# Side-chain replacements in a nanobody against ribonuclease 3-like protein 2

The target was the double-stranded RNA-binding (DRBM) domain of ribonuclease 3-like protein 2 from Arabidopsis thaliana. The site lay mostly on its β-strands, where aromatic and aliphatic side chains sat among charged and polar ones.

Target sequence: EPIVTLDDLQKQPQPVSMLFKLCHKHKKRIDIKNWKDGNVSIAVIYLDDELLASGRAENKDIARLIAAKEALRKLSE

Starting nanobody (VHH): QLQLVESGGGLVQAGGSMRLSCAASRNIKDYEVGWHRQAPGKQRELVAKILLDLISYADSVKGRFTISRDNTKNTVYLQMNSLKVEDTAVYYCAARSMRTGEDYWGQGTQVTVSS

A model of the two together, with the target as the first chain:
């Protein structure tokens, strides 16, 4: 069973929160780290200590959002 | 701890192509890896960087240079096409750990573009 279903993808009002809830439901460790590179924020997401997804944006929250959406997409495959 | 070794530099005529390689001493999946260059008398500048699917290029090289990574060989590549004399520089590979923020640098490889 995939961690993320098609139904889950269609219900993405809060991707970061959804990612954490779904991963914890399946007993997977999820972690997000943020870095700055000049005026750009980079968010990186680890699943069980393996780098899964990243996002880049000037706004930190948007970078986290982009990374979380990419993580959810990868986990639906 | 992490060692980076650049290779593939040399002399090339303007309009030509060259591929640089940056071989890492261990797995670099969790690193942001990039290429920087420094021309004589100039400050070192970022050329391209890669972290997973996130790729960024300096404006001066967009459309001409391509960065890629082969995690099975712990190697990052810079394919340089349509080279110009102004691309002449020492090219350095650099890696930043996304776990610790530590930076590691290679010793550089010379690229010389002749007209």

Residues are numbered sequentially along each chain, not by an antibody scheme. Every structure and outcome here reflects a computed picture of the interface, and none was measured in a laboratory. Each candidate was built on the best design so far, the current lead, and compared with it.

## L52->W

The replacement L52->W, in the binder's CDR2, scored below the starting design. Neither version could be placed reliably on the target, so no contacts explained why the larger aromatic side chain fared worse. Leucine stayed.

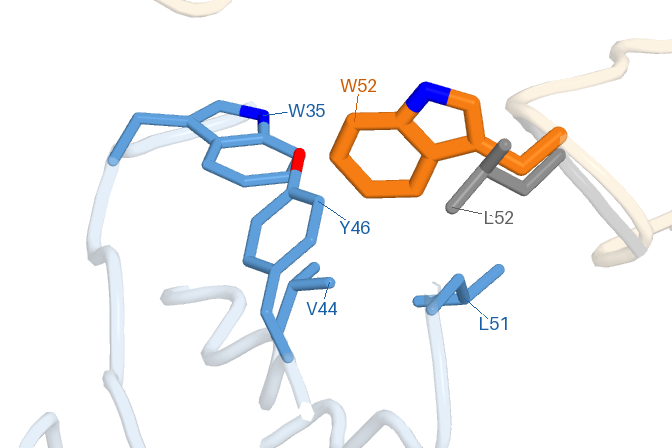
L52->W with the old binder laid onto the new pose, showing the old side chain in gray, the new one in orange and target W35, V44, Y46 and L51 in blue. Only one of the repeated predictions is pictured each time, with dashes for its possible hydrogen bonds; the text counts only contacts that most of the models share.

## S97->M

In CDR3, S97->M left predicted affinity about the same. Exchanging a small hydroxyl group for a flexible, nonpolar chain left the binding mode uncertain, and the replacement was dropped.

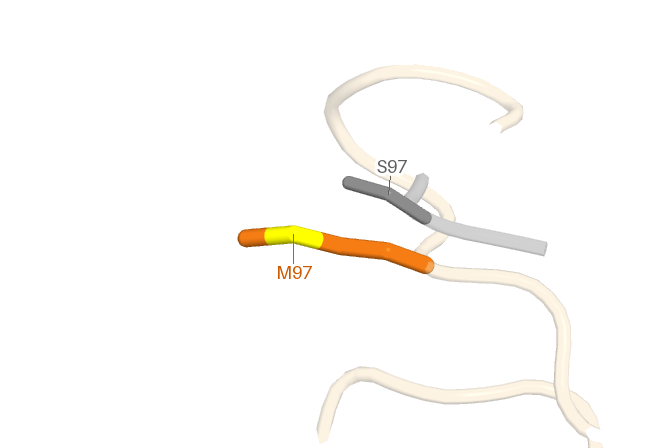
S97->M, with no target residue near enough to draw.

## K49->R

The CDR2 replacement K49->R scored about level with the starting design. It preserved the positive charge and brought no dependable pose, so lysine was retained.

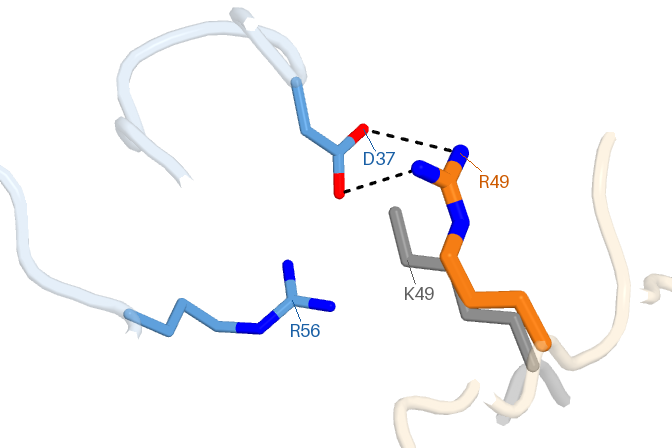
K49->R beside target D37 and R56.

## I55->Q

Predicted binding was essentially unchanged by I55->Q in CDR2. The complex was as ill-defined with a polar amide as with a branched hydrocarbon, and the candidate was set aside.

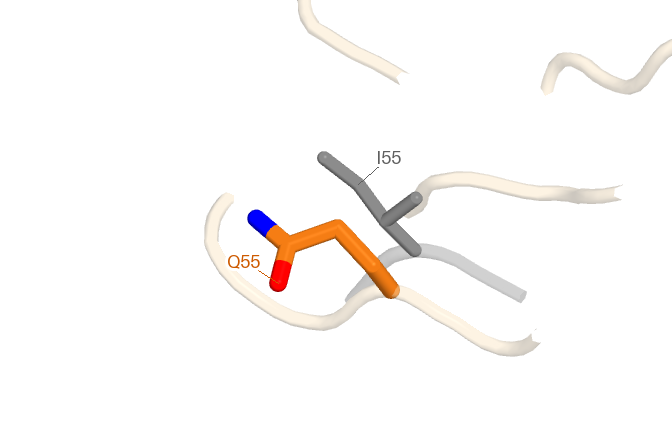
I55->Q, with no target residue within drawing range.

## I55->T and T100->I

Pairing I55->T in CDR2 with T100->I in CDR3 gave a candidate that underperformed in silico. Without a trustworthy pose, the loss could not be traced to a contact or to either replacement. The starting design remained the current lead.

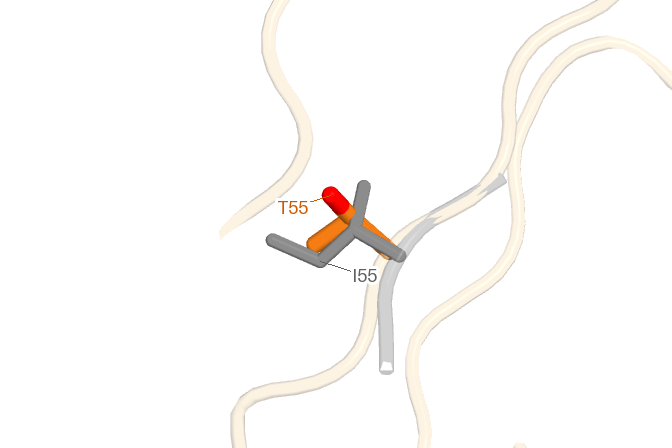
I55->T with the old binder laid onto the new pose and no target residue close enough to show.

## M98->H

With M98->H in CDR3, predicted affinity was far higher, and the candidate became the current lead. The nanobody now adopted a well-defined pose in which its H98 rested against target W35. A flat imidazole ring probably suited the tryptophan surface better than flexible methionine did.

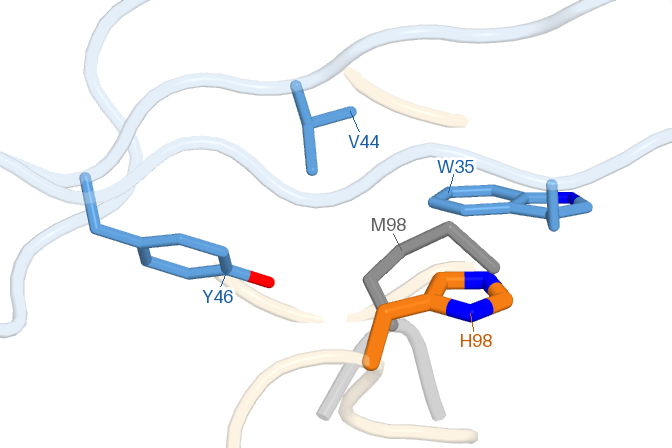
M98->H with target W35, V44 and Y46.

## D30->R and K49->G

The candidate carrying D30->R in CDR1 and K49->G in CDR2 scored far below the current lead. Binder D30 had lain against target L51 and hydrogen-bonded to its backbone, while binder K49 had formed a salt bridge with target D37. Reversing one charge and removing the other left no reliable pose. Either change could have been responsible, and both were discarded.

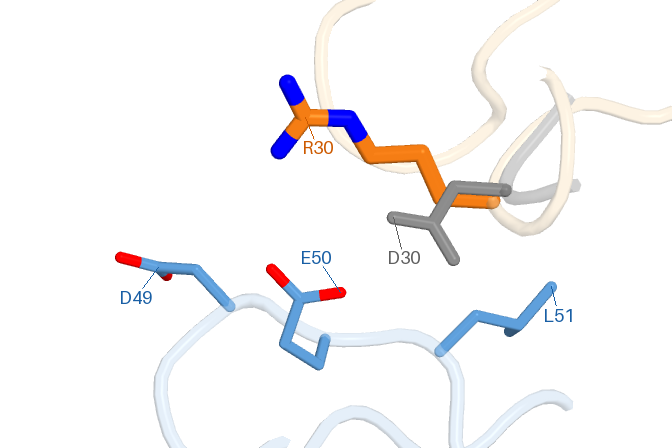
D30->R near target D49, E50 and L51.

## L54->S and S56->R

Together, the CDR2 replacements L54->S and S56->R made predicted affinity much lower and were rejected. Binder L54 had packed against target I42, S54 and R56, whereas serine offered only a hydrogen bond to target R56. At binder position 56, arginine exchanged a hydrogen bond to target R56 for packing and a salt bridge with target D37.

Hydrogen bonds also disappeared from binder D53 to target S54 and from the binder I55 backbone to target R56. The new salt bridge apparently could not compensate for a poorer fit along the strand, although the two replacements were not tested separately.

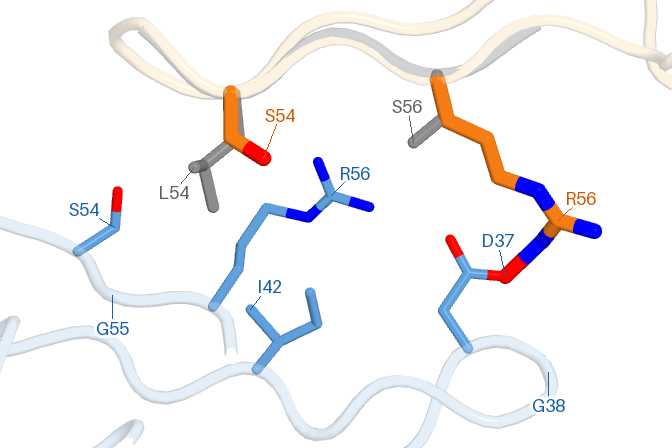
L54->S and S56->R among target D37, I42, S54 and R56.

## R99->H

The CDR3 candidate R99->H was predicted to bind far more weakly. Binder R99 had packed against target Y46 and D49, hydrogen-bonding through its own backbone to the former and to the backbone of the latter. With histidine the pose became uncertain, perhaps because this version of the interface depended on arginine's reach or charge. Arginine stayed.

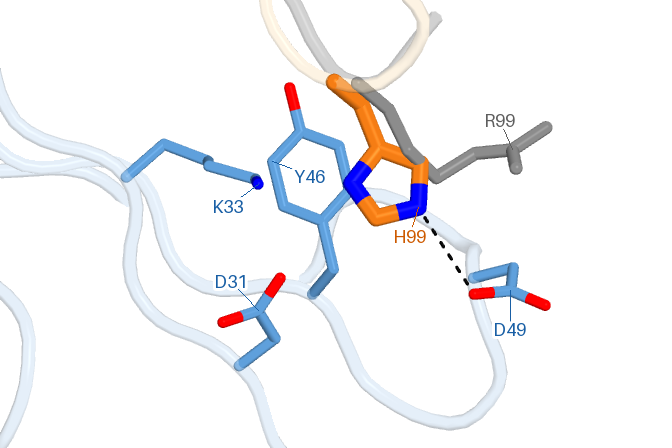
R99->H with target D31, K33, Y46 and D49.

## K29->S

In CDR1, K29->S underperformed by a wide margin in silico and was dropped. Binder K29 had only grazed target E50 and L51, and serine made no lasting contact. Elsewhere, binder S56 lost its hydrogen bond to target R56. These small changes did not fully explain so large a decline.

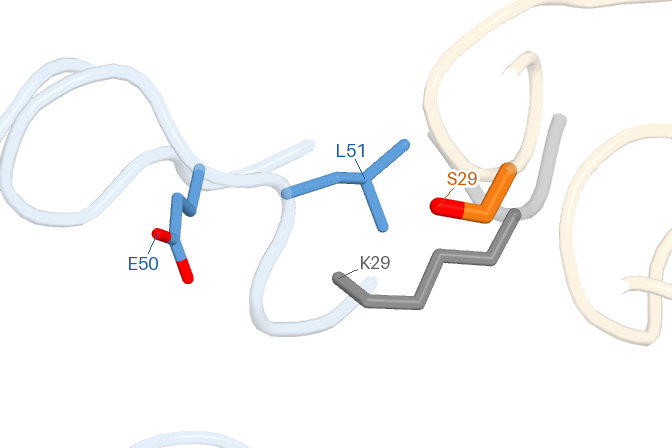
K29->S beside target E50 and L51.

## H98->I

Predicted affinity was far lower after H98->I in CDR3. The histidine had packed against target W35, and with isoleucine no convincing pose remained. Since methionine had also done poorly here, hydrophobicity alone seemed insufficient, and histidine's ring shape or polarity probably mattered. The current lead kept H98.

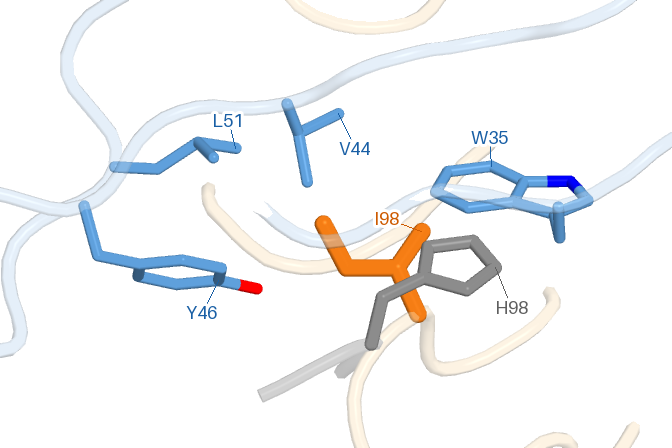
H98->I with target W35, V44, Y46 and L51.

## L52->R and R99->P

Combining L52->R in CDR2 with R99->P in CDR3 produced a candidate that scored far below the current lead and lost its defined pose. Binder L52 had covered target L51 and A53, a nonpolar patch ill-suited to a charge. Proline removed the long side chain that had met target Y46 and D49, and constrained a backbone that had hydrogen-bonded to that tyrosine. Either replacement could plausibly have done the damage, and neither was kept.

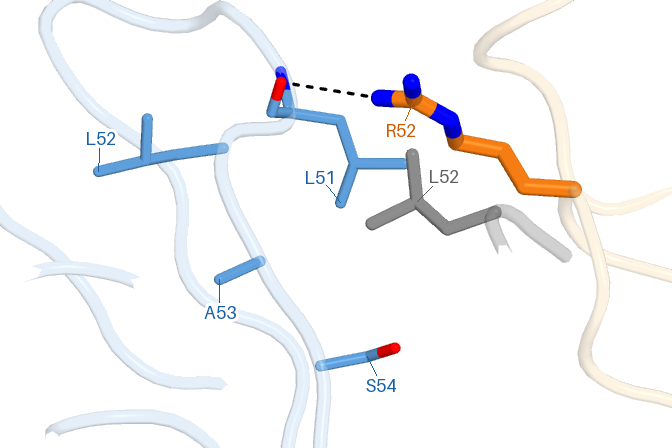
L52->R near target L51, L52, A53 and S54.

## S56->T

The CDR2 candidate S56->T was predicted to bind more tightly and became the current lead. Threonine preserved serine's hydrogen bond to target R56, and binder K29 gained one to the backbone of target L51. The added methyl group may have steadied the local conformation, but the unchanged contact at this position gave no direct explanation.

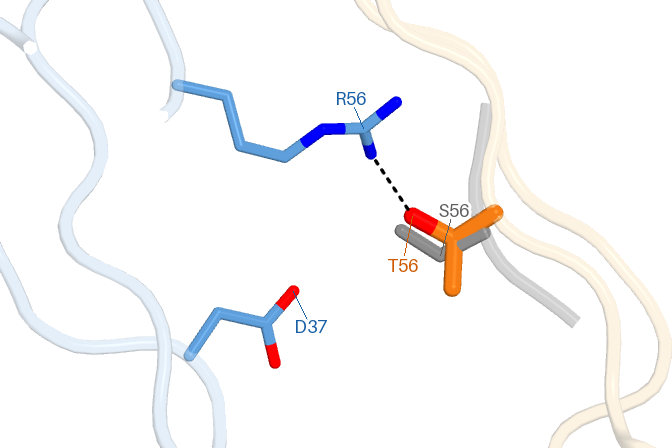
S56->T beside target D37 and R56.

## D30->N and R99->H

With D30->N in CDR1 and R99->H in CDR3, predicted affinity hardly moved, and the current lead stood. Binder N30 kept aspartate's contacts with target E50 and L51 and added a hydrogen bond to the backbone of target D49. Binder H99 retained the packing on target Y46 and D49 and the backbone hydrogen bond to Y46, while also bonding to D49. Binder K29 lost its bond to target L51.

Histidine at position 99 was therefore tolerated in this setting. Binder N30 or T56 might have compensated, but their effects were not separated.

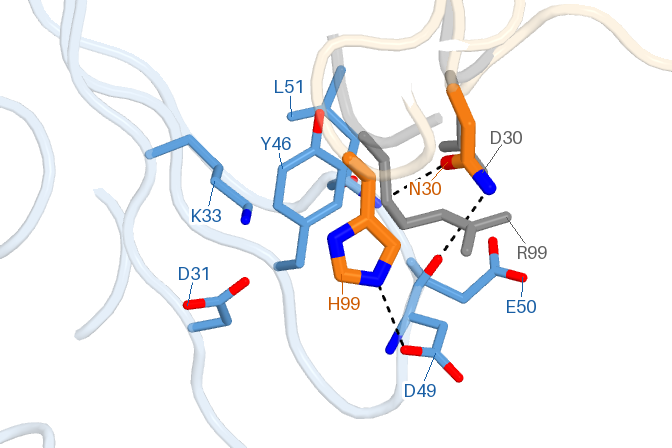
R99->H and D30->N with target Y46, D49, E50 and L51.

## L51->I and S97->N

The pair L51->I in CDR2 and S97->N in CDR3 outperformed the current lead in silico, and both were carried forward. Binder L51 had contacted target W35 and V44, whereas the differently branched isoleucine leaned on target L51. Binder N97 brushed target Y46, where serine had made no steady contact.

The backbone of binder H98 also gained a hydrogen bond to target Y46, although binder K29 lost its bond to target L51. CDR3 may have settled more favorably, but neither replacement could be credited alone.

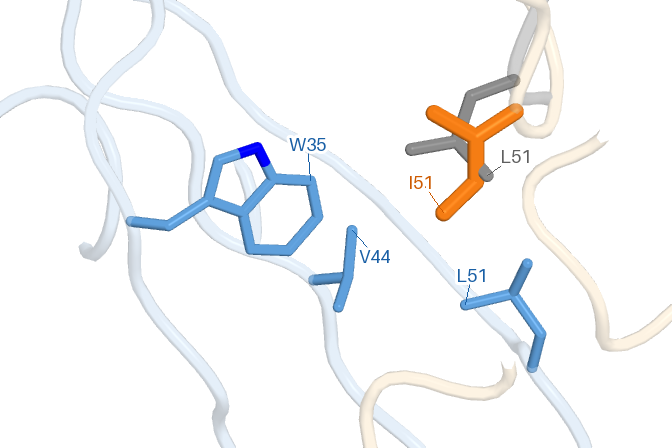
L51->I among target W35, V44 and L51.

## L52->Y

In CDR2, L52->Y sent predicted affinity far lower and was rejected. Binder L52 had fitted against target L51, A53 and S54, and with tyrosine the nanobody could no longer be placed with confidence. Taken with the tryptophan and arginine candidates, this suggested that the patch preferred a compact aliphatic side chain to a larger or more polar one.

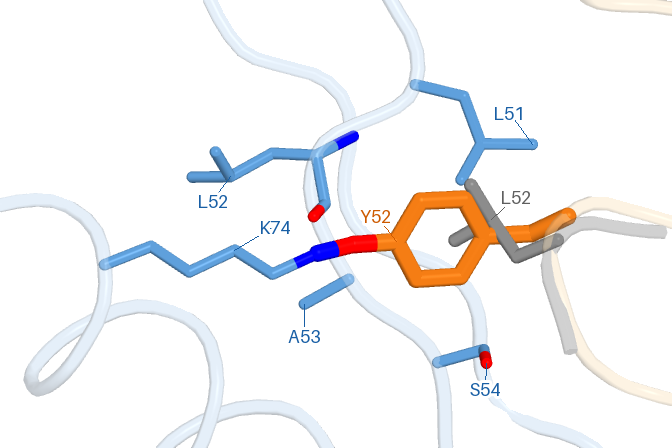
L52->Y with target L51, L52, A53, S54 and K74.

## T56->S and R99->H

The candidate with T56->S in CDR2 and R99->H in CDR3 scored far below the current lead and was not kept. Binder T56 had by now only light contact with target D37 and R56, and serine hydrogen-bonded to D37. Binder R99 had formed a salt bridge with target D49, despite lying near the like-charged target R29. Histidine packed against target D31, Y46 and D49 and hydrogen-bonded to both aspartates, but lacked the salt bridge.

Losing that ion pair, undoing the earlier threonine gain, or both, may have outweighed the new hydrogen bonds.

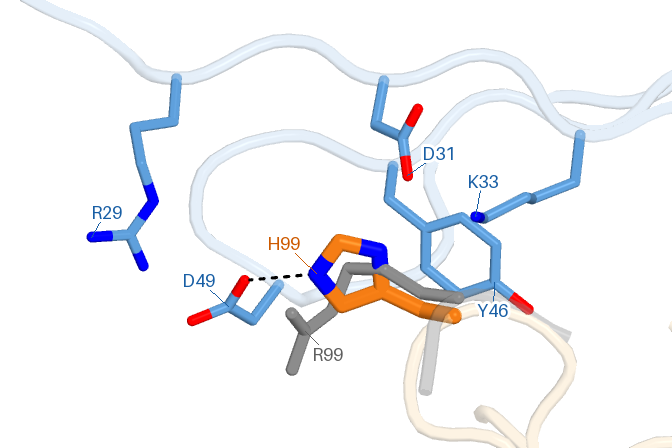
R99->H with target R29, D31, K33, Y46 and D49.

## The design carrying L51->I, S56->T, S97->N and M98->H

The best design overall carried these four replacements. It scored far above the starting nanobody and had a confidently predicted interface.

Final sequence: QLQLVESGGGLVQAGGSMRLSCAASRNIKDYEVGWHRQAPGKQRELVAKIILDLITYADSVKGRFTISRDNTKNTVYLQMNSLKVEDTAVYYCAARNHRTGEDYWGQGTQVTVSS

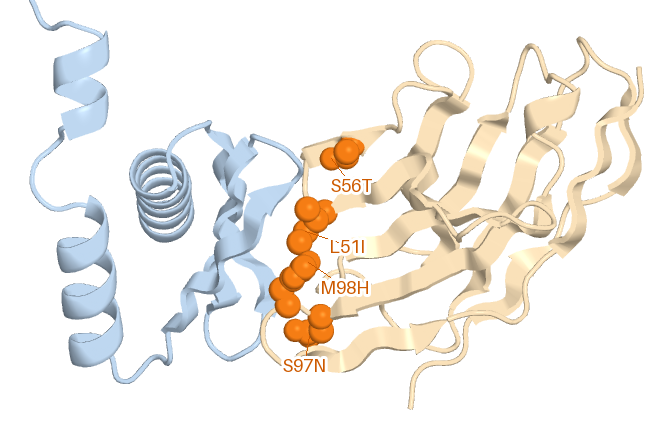
The whole final complex, with the target in pale blue, the binder in pale orange and the side chains that differ from the start as orange spheres.

## What the predictions favored

In CDR3, the predictions favored histidine at binder position 98, packed against target W35 and bonded through its backbone to target Y46. Arginine was the safer neighbor at position 99, where it lay against target Y46 and paired with target D49.

In CDR2, they favored aliphatic side chains at binder positions 51, 52 and 54, covering the strand surface around target I42, L51 and A53. Polar contacts surrounded this packing: binder K49 paired with target D37, binder D53 bonded to target S54, and the binder I55 backbone bonded to target R56. Threonine was preferred to serine at binder position 56. In CDR1, binder D30 held the backbone of target L51, and binder K29 was worth keeping despite its sparse contacts.

The predictions argued against methionine or isoleucine at binder position 98, bulky aromatics at 52, serine at 29 and, in most settings tried, histidine at 99. They also disfavored paired replacements that disturbed the charges at binder positions 30 and 49 or gave up the leucine at 52 or 54, even when a new salt bridge appeared in exchange.